The target was a nucleic-acid-binding protein from the mobile element jockey of the sea slug Elysia marginata, and the sequence used may represent just one domain.

Target sequence: MADVPVRASPDYFLNTSKGVVSHPDLKTCKEEEFLKKVPGVTFAKHIQIRRGEETIPTNTFILTFDSPTPPTQIKAGYVKFNVRPYVPTPMRCFKCHRFGHGREKCRRKDPICGKCGKVGHAADNCKNYPYCVNCRGDHAASGKECPKYAEEQAILRYRAYNGDTFQQARAAVVLEVAKEVRPRTYAQVTKR

Starting design, a 64-residue minibinder: QPPPKTPEEFVEYMRRAARSGSRSPPELFADLLRFVREQGLSPSRFDELLDAFFRIIREARRRQ

In silico complex, binder last:
Amino acid sequence: MADVPVRASPDYFLNTSKGVVSHPDLKTCKEEEFLKKVPGVTFAKHIQIRRGEETIPTNTFILTFDSPTPPTQIKAGYVKFNVRPYVPTPMRCFKCHRFGHGREKCRRKDPICGKCGKVGHAADNCKNYPYCVNCRGDHAASGKECPKYAEEQAILRYRAYNGDTFQQARAAVVLEVAKEVRPRTYAQVTKR
Amino acid sequence: QPPPKTPEEFVEYMRRAARSGSRSPPELFADLLRFVREQGLSPSRFDELLDAFFRIIREARRRQ
């Protein structure tokens, strides 16, 4: 008669959220200051950018709150900081280079080149003309100016700000993209 | 009504549609993506339209 108990990991009981703050004075701020000064912050990450071999702090922190939604403002003493929703970066698979899943969930057998979309070589060794598998443009799939990357960013932002499910926003985008998609061939990638 | 041809006209289209309730937020988001593709807008112009979209939707929600 022993029922197997459903054990929830500690993560299932964590009711947390993430928010973002930016201010010029935060460039030199230590992460510990948020933990000490702002009730409800359980983790703080100072966003860094890479310049050559160095990392340079930005004006921006990602904060983890112990509530299900982030506050819209926080106070440090008498100073208020506006908090905006955390919008994650689009996930691009490093095997097939499409958005929406990671390498471990990819169903392709062989990785494709991130520059041209063909099998058999890596982007670092690629001598082919660039072809983005996502937008069919003449750039590598990693291009930050890719219109499909911009669309994925917009979808994630839409979900974060409006509370709509990710599936609803993606469905609307998929319908519009389907009207413009043409079959991709490897011959088209190599002829210009 | 002629379809909007400039980003400024598209913003006004979104504002009117949201105010009247004739287009839902997902429908307006799809309209925005279609407009960006059709006009070939730069990423910076796309960001401007996205900012306007979010302001308009937030304002429409407050009126409910």

The site lay mainly along a helical stretch of the target, where small alanines and hydrophobic side chains sat among charged ones. In the starting design, binder Phe29 and Leu33 on helix 2 and Phe46, Leu50, Phe53 and Phe54 on helix 3 covered a surface including target Ala150, Ala154, Ile155, Tyr158, Tyr161 and Val173. Binder Arg37, Asp51 and Arg61 formed salt bridges with target Glu151, Arg157 and Asp164, respectively. All structures and binding outcomes described here were computed, and none was measured.

## Variant 1

Leu33Ile was predicted to strengthen binding relative to the starting design. On binder helix 2, leucine had rested against target Val173; isoleucine kept that contact and also reached Glu151. Branching closer to the backbone may have placed its nonpolar bulk against the glutamate's carbon chain. This variant became the best design so far.

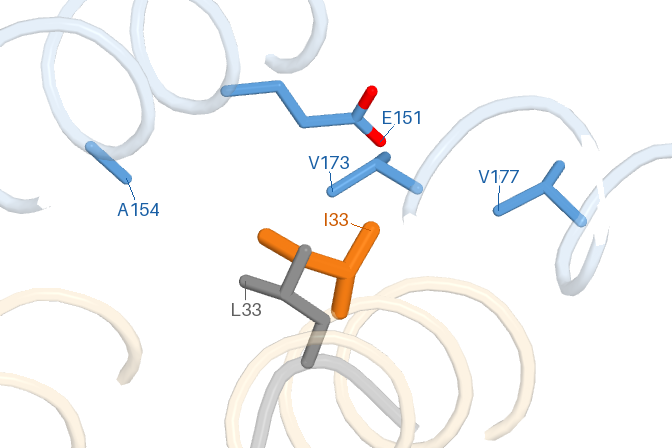
Leu33Ile, with the old side chain in gray, the new one in orange and target Glu151, Ala154, Val173 and Val177 in blue. Dashes in these pictures mark polar contacts in a single prediction; some don't hold up in repeat predictions, and the text doesn't count them.

## Variant 2

Pro26Val + Phe29Val + Phe54Lys was predicted to weaken binding greatly, and no reliable complex emerged. Binder Pro26 had only grazed target Tyr158, but Phe29 had covered Ala154, Ile155, Tyr158 and Val173, and Phe54 had lain against Arg157, Tyr158 and Tyr161. Losing both rings probably removed much of the hydrophobic contact, and the lysine may also have been repelled by target Arg157.

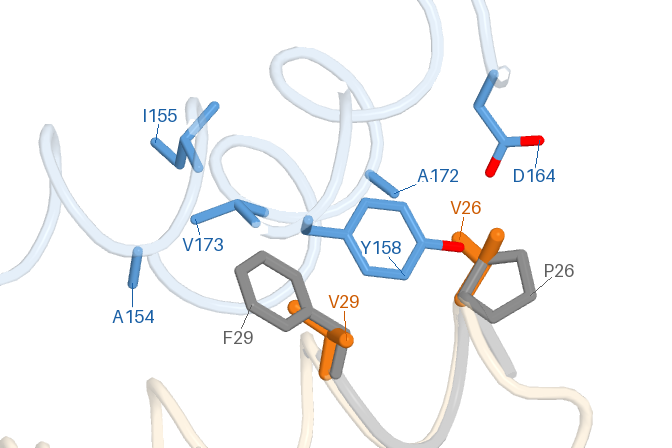
Phe29Val and Pro26Val overlaid on the earlier pose, near target Ala154, Ile155, Tyr158 and Val173.

## Variant 3

Gln39Trp + Leu50Tyr + Asp51Tyr was predicted to be strongly deleterious, leaving the binder's placement uncertain. Binder Gln39 had made no consistent contact, whereas on helix 3 Leu50 had met target Ala154 and Asp51 had paired with Arg157. Crowding at position 50 and loss of the salt bridge were both plausible causes.

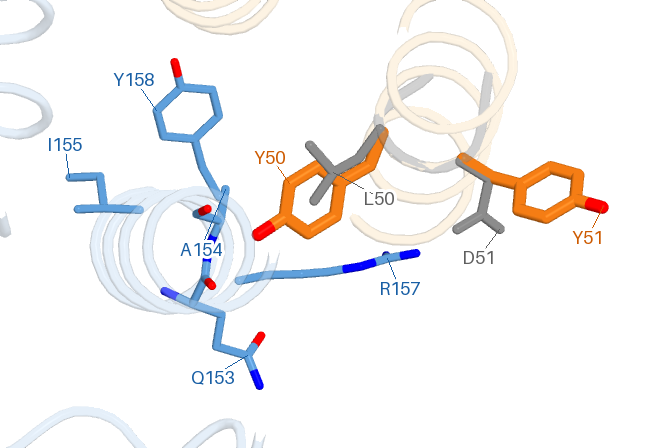
Leu50Tyr and Asp51Tyr superposed on the earlier pose, beside target Ala154 and Arg157.

## Variant 4

Phe29Tyr was predicted to diminish binding sharply. One added hydroxyl was enough to leave the binder without a dependable pose. The phenylalanine had sat among target Ala154, Ile155, Tyr158 and Val173, a largely nonpolar pocket that probably offered neither room nor a hydrogen-bond partner for that group.

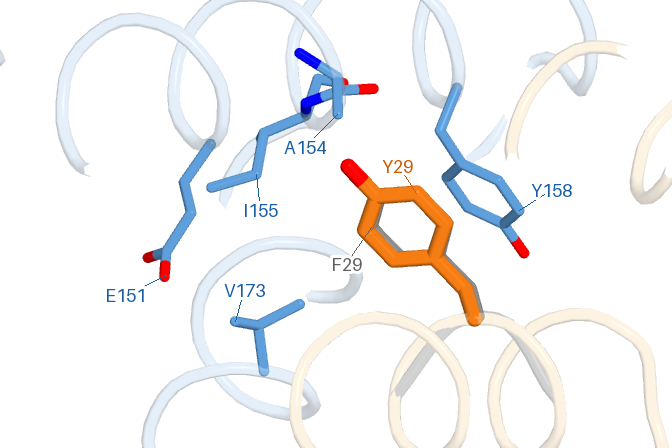
Phe29Tyr placed on the earlier pose, among target Ala154, Ile155, Tyr158 and Val173.

## Variant 5

For Leu50Val + Phe54Tyr, the prediction was much weaker binding, with no settled arrangement of the two chains. Valine shortened the binder side chain facing target Ala154, while tyrosine added a hydroxyl to the ring lying against Arg157, Tyr158 and Tyr161. Either could have disturbed the fit of helix 3.

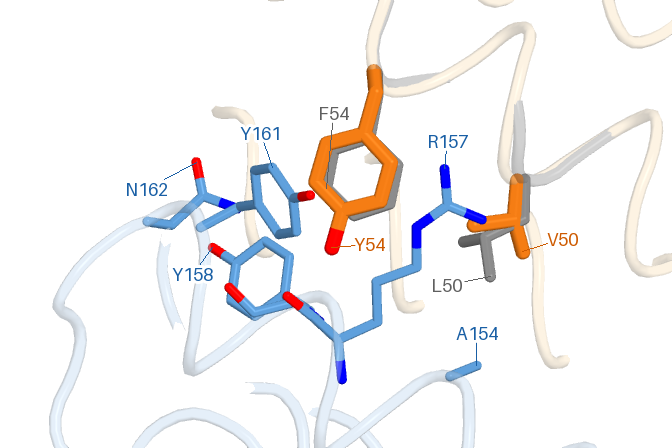
Phe54Tyr and Leu50Val overlaid on the earlier pose, with target Ala154, Arg157, Tyr158 and Tyr161.

## Variant 6

Phe29Met + Arg37Ile was predicted to be highly deleterious and gave no trustworthy pose. Methionine is hydrophobic but lacks the flat, rigid face that Phe29 had presented to the target pocket. Binder Arg37 had lain against target Glu151 and formed a salt bridge with it. Isoleucine could not supply that charge, and relieving the arginine's possible repulsion from target Lys148 did not rescue the pair.

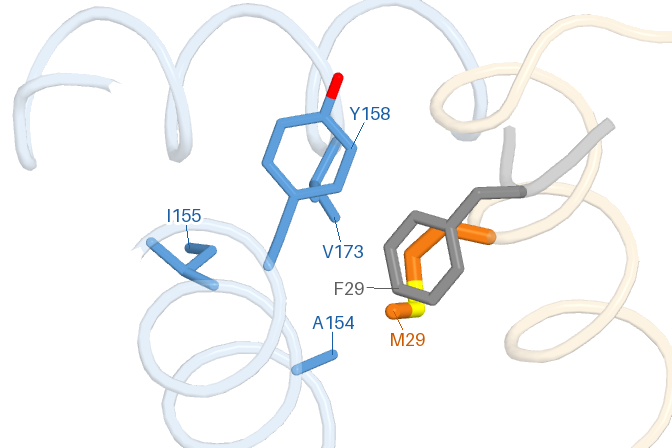
Phe29Met beside target Ala154, Ile155, Tyr158 and Val173.

## Variant 7

Pro25Leu + Ile33Met + Asp51Glu was predicted to weaken binding severely, and the complex could not be modelled with confidence. Binder Pro25 had only brushed target Tyr158, Ile33 had contacted Glu151 and Val173, and Asp51 had paired with Arg157. The substitutions preserved the general chemistry of each position, so shape or flexibility may have mattered, but the contacts did not identify a cause.

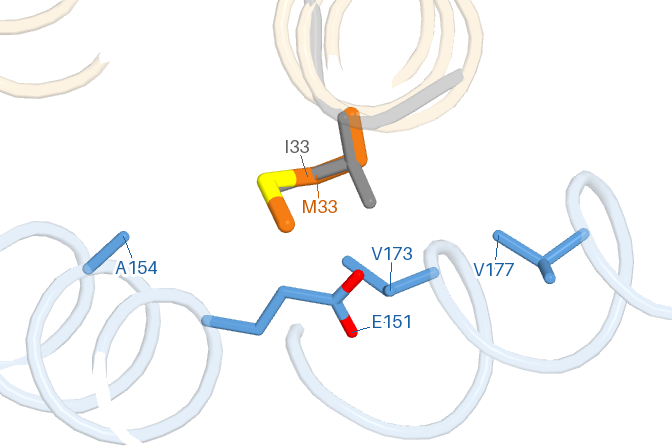
Ile33Met superposed on the earlier pose, near target Glu151 and Val173.

## Variant 8

A large loss of binding was predicted for Glu38Trp + Leu50Val. Binder Glu38 had made marginal contact with target Glu180, and the tryptophan found no lasting partner. Valine at position 50 touched target Arg157 in place of Ala154. These modest differences did not readily explain so large an effect, and the best design so far still carried only Leu33Ile.

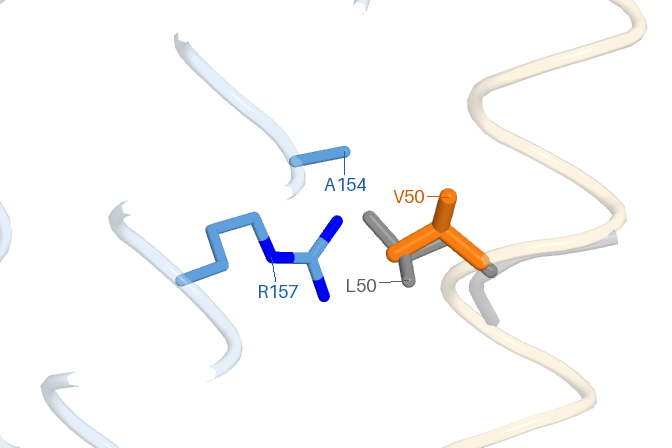
Leu50Val with target Ala154 and Arg157.

## Variant 9

Pro26Arg + Asp47Asn + Leu50Val was predicted to boost binding. Where proline had skimmed target Tyr158, the long arginine on helix 2 formed a salt bridge with Asp164 and lay against Ala172. Binder position 47 traded a faint contact with target Arg157 for one with Gln153, and Val50 touched both Ala154 and Arg157.

The new charge pair was the likeliest source of the gain, though it was not tested alone. Valine was evidently acceptable here, which cast suspicion on its partner substitutions in variants 5 and 8. All three substitutions were carried forward.

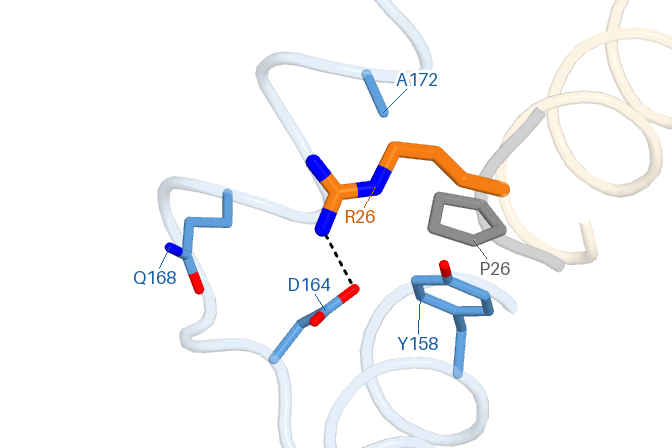
Pro26Arg with target Tyr158, Asp164, Gln168 and Ala172.

## Variant 10

Val50Tyr was predicted to be strongly deleterious, with no reliable pose remaining. The valine had fitted against target Ala154 and Arg157. An alanine lets a neighbouring helix approach closely, so a bulky ring opposite it probably forced the surfaces apart, as it may have done in variant 3.

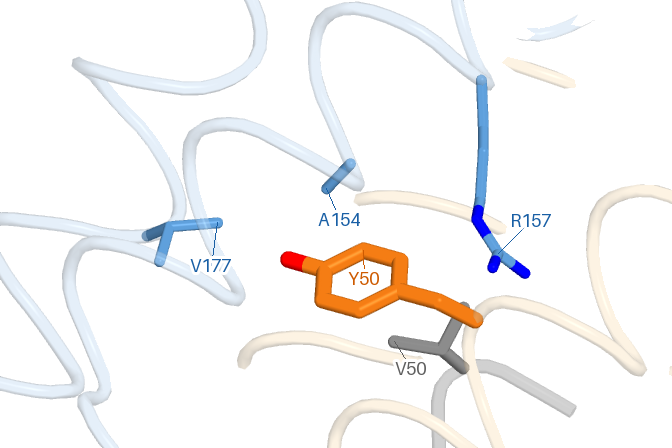
Val50Tyr near target Ala154, Arg157 and Val177.

## Variant 11

Arg26Lys + Phe29Val + Ala30Met was predicted to diminish binding greatly, and the binder's position became uncertain. Lysine kept the charge that had paired with target Asp164, though with shorter reach. Valine removed the ring from the pocket, and methionine added bulk where binder Ala30 had met target Glu176. With three changes on helix 2, their effects could not be separated.

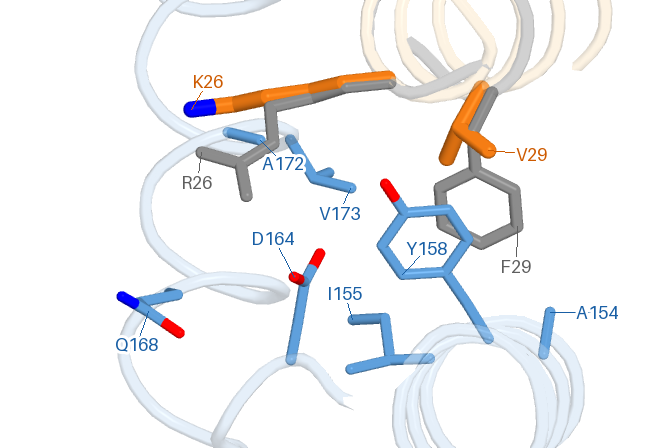
Phe29Val and Arg26Lys overlaid on the earlier pose, with target Ala154, Ile155, Tyr158 and Asp164.

## Variant 12

With Phe29Tyr + Ala30Met + Arg34Gln, binding was predicted to weaken markedly, and no convincing complex formed. Glutamine removed the charge behind binder Arg34's salt bridge to target Glu180, and methionine enlarged the residue facing Glu176. Given variant 4, the hydroxyl at position 29 could have accounted for the result by itself.

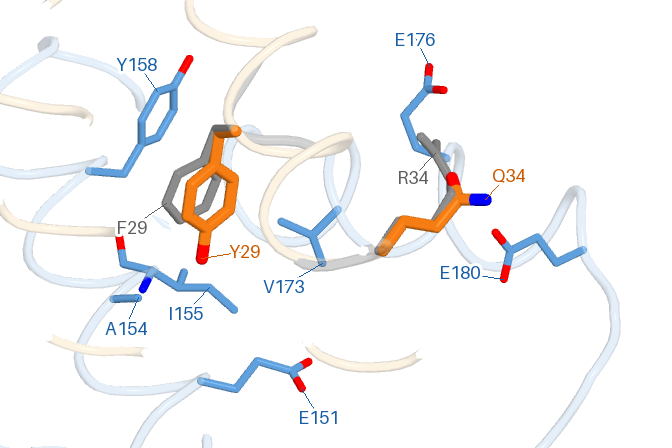
Phe29Tyr and Arg34Gln placed on the earlier pose, with target Ile155, Tyr158, Glu176 and Glu180.

## Variant 13

Ala17His + Val50Leu was predicted to be neutral. Position 17, on binder helix 1, had no consistent target contact with either side chain. Leucine at position 50 kept the contact with target Ala154 but lost that with Arg157. Both aliphatic residues therefore seemed to fit, suggesting that Leu50Val had contributed little to variant 9. The best design so far was unchanged.

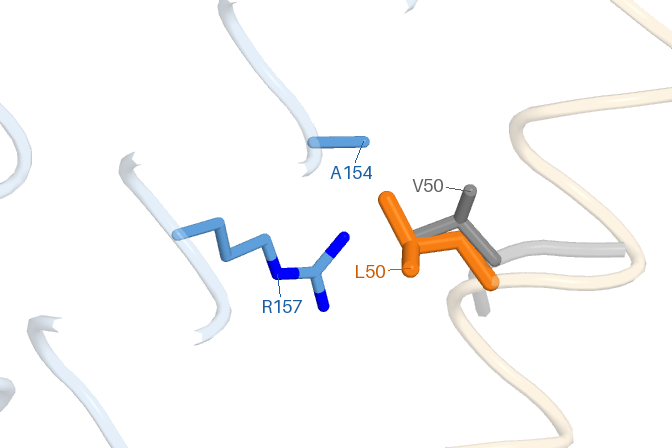
Val50Leu beside target Ala154 and Arg157.

## Variant 14

Val50Ser + Phe54His was predicted to be severely deleterious, yielding no dependable pose. Both substitutions made the contact face of binder helix 3 more polar. Serine offered less nonpolar surface to target Ala154, and histidine put a smaller, polar ring where phenylalanine had met Arg157, Tyr158 and Tyr161. Burying these groups was probably costly.

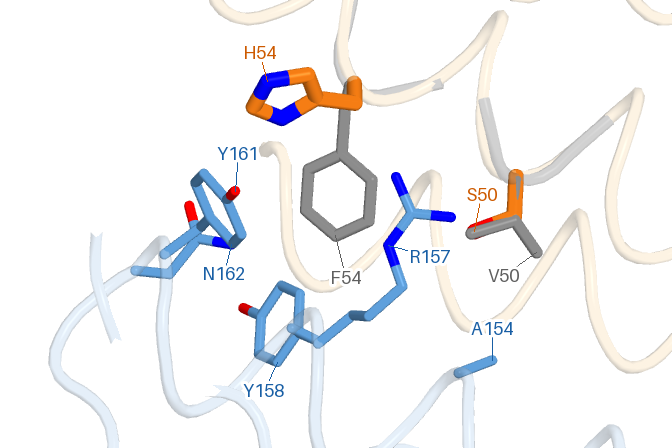
Phe54His and Val50Ser superposed on the earlier pose, near target Ala154, Arg157, Tyr158 and Tyr161.

## Variant 15

Pro43Ala + Phe46Ile was predicted to be beneficial. On binder helix 3, alanine kept the proline's contact with target Glu145. Phe46 had lain against target Ala150, Glu151 and Ala154, whereas isoleucine met Pro147 and Ala150.

The binder also shifted. Its Arg37 gained packing against target Glu151, while Phe29, Ala30 and Arg34 lost their packing against target Val173, Glu176 and Glu180, respectively. The smaller side chains may have let the binder settle better along the target helix, although the contacts alone did not explain the gain. Both substitutions entered the best design so far.

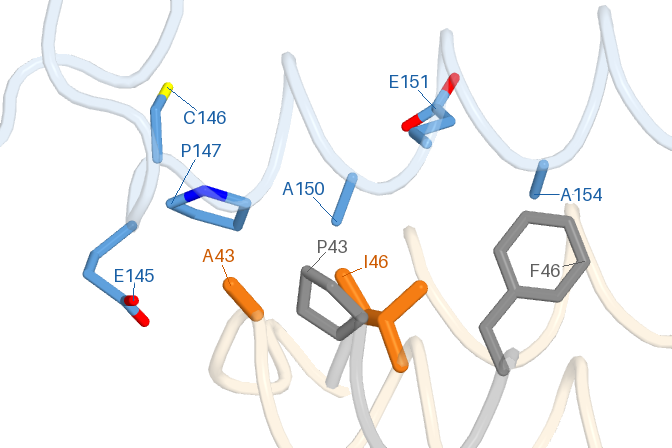
Phe46Ile and Pro43Ala with target Glu145, Pro147, Ala150, Glu151 and Ala154.

## Variant 16

Phe29Tyr + Val50Leu was predicted to weaken binding drastically, and no pose could be assigned reliably. In the shifted complex, binder Phe29 had still contacted target Ala154, Ile155 and Tyr158, and Val50 had touched Ala154. Since leucine had been tolerated earlier, the tyrosine hydroxyl was the more probable cause.

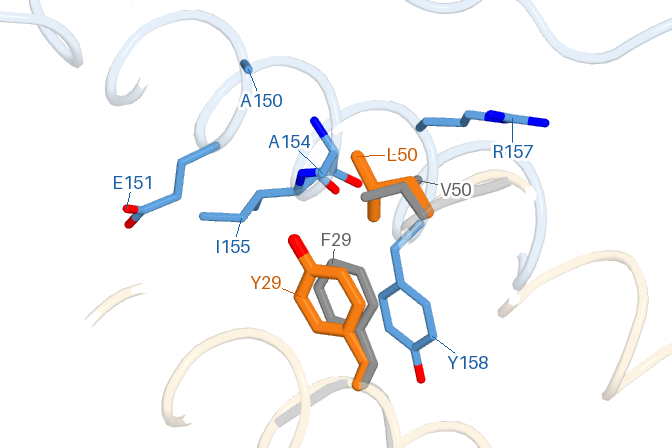
Phe29Tyr and Val50Leu overlaid on the earlier pose, with target Ala154, Ile155, Arg157 and Tyr158.

## Variant 17

Phe29Val was predicted to diminish binding steeply, leaving no well-defined complex. Valine is nonpolar but was probably too short to span target Ala154, Ile155 and Tyr158 as the ring had done. This single substitution could thus have been enough to explain variants 2 and 11.

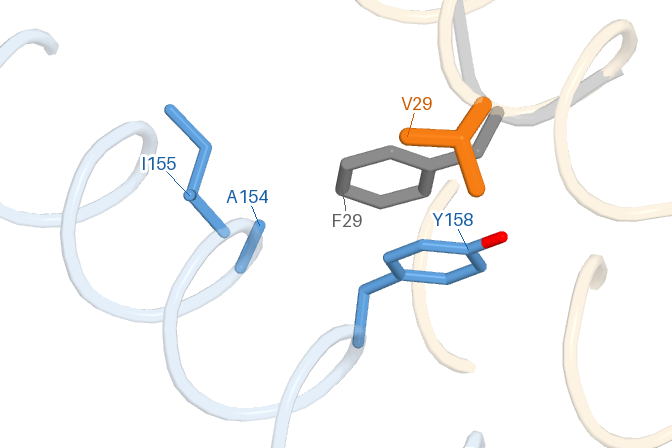
Phe29Val placed on the earlier pose, beside target Ala154, Ile155 and Tyr158.

## The resulting design and its interface

The best design overall was variant 15, which carried Pro26Arg + Leu33Ile + Pro43Ala + Phe46Ile + Asp47Asn + Leu50Val. It had a confidently modelled interface and was predicted to bind far more strongly than the starting design.

Final sequence: QPPPKTPEEFVEYMRRAARSGSRSPRELFADLIRFVREQGLSASRINELVDAFFRIIREARRRQ

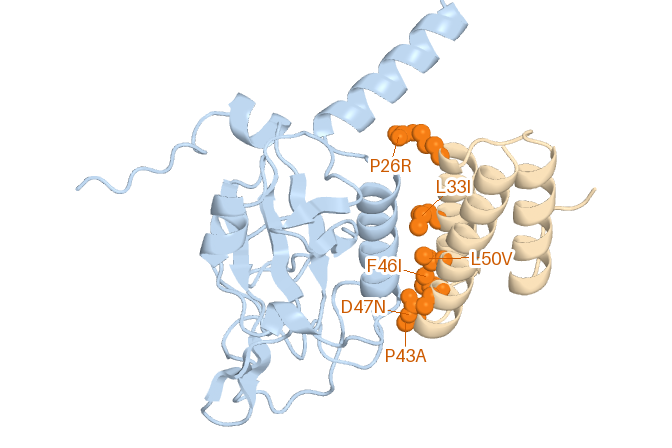
The final complex, with the target in pale blue, the binder in pale orange and side chains that differ from the start as orange spheres.

The predictions favored a closely fitted hydrophobic core over target Ala154, Ile155 and Tyr158. The clearest requirement was phenylalanine at binder position 29, where tyrosine and valine were each deleterious alone. Binder Phe53 and Phe54 extended the aromatic cover of target Tyr158, although Phe53 was never varied and Phe54 was replaced only alongside other substitutions. Aliphatic side chains suited the rest of the core: isoleucine at 33 against target Glu151, valine or leucine at 50 against Ala154, and isoleucine at 46, introduced with Ala43, against Pro147 and Ala150.

Around this core, the favored design matched the target's charges, with binder Arg26, Arg37 and Asp51 paired to target Asp164, Glu151 and Arg157, while binder Arg61 hydrogen-bonded to target Asn162. The individual worth of these contacts remained untested. The predictions argued against shrinking or hydroxylating Phe29, against a bulky ring at position 50 and, less conclusively, against polar residues at positions 50 and 54.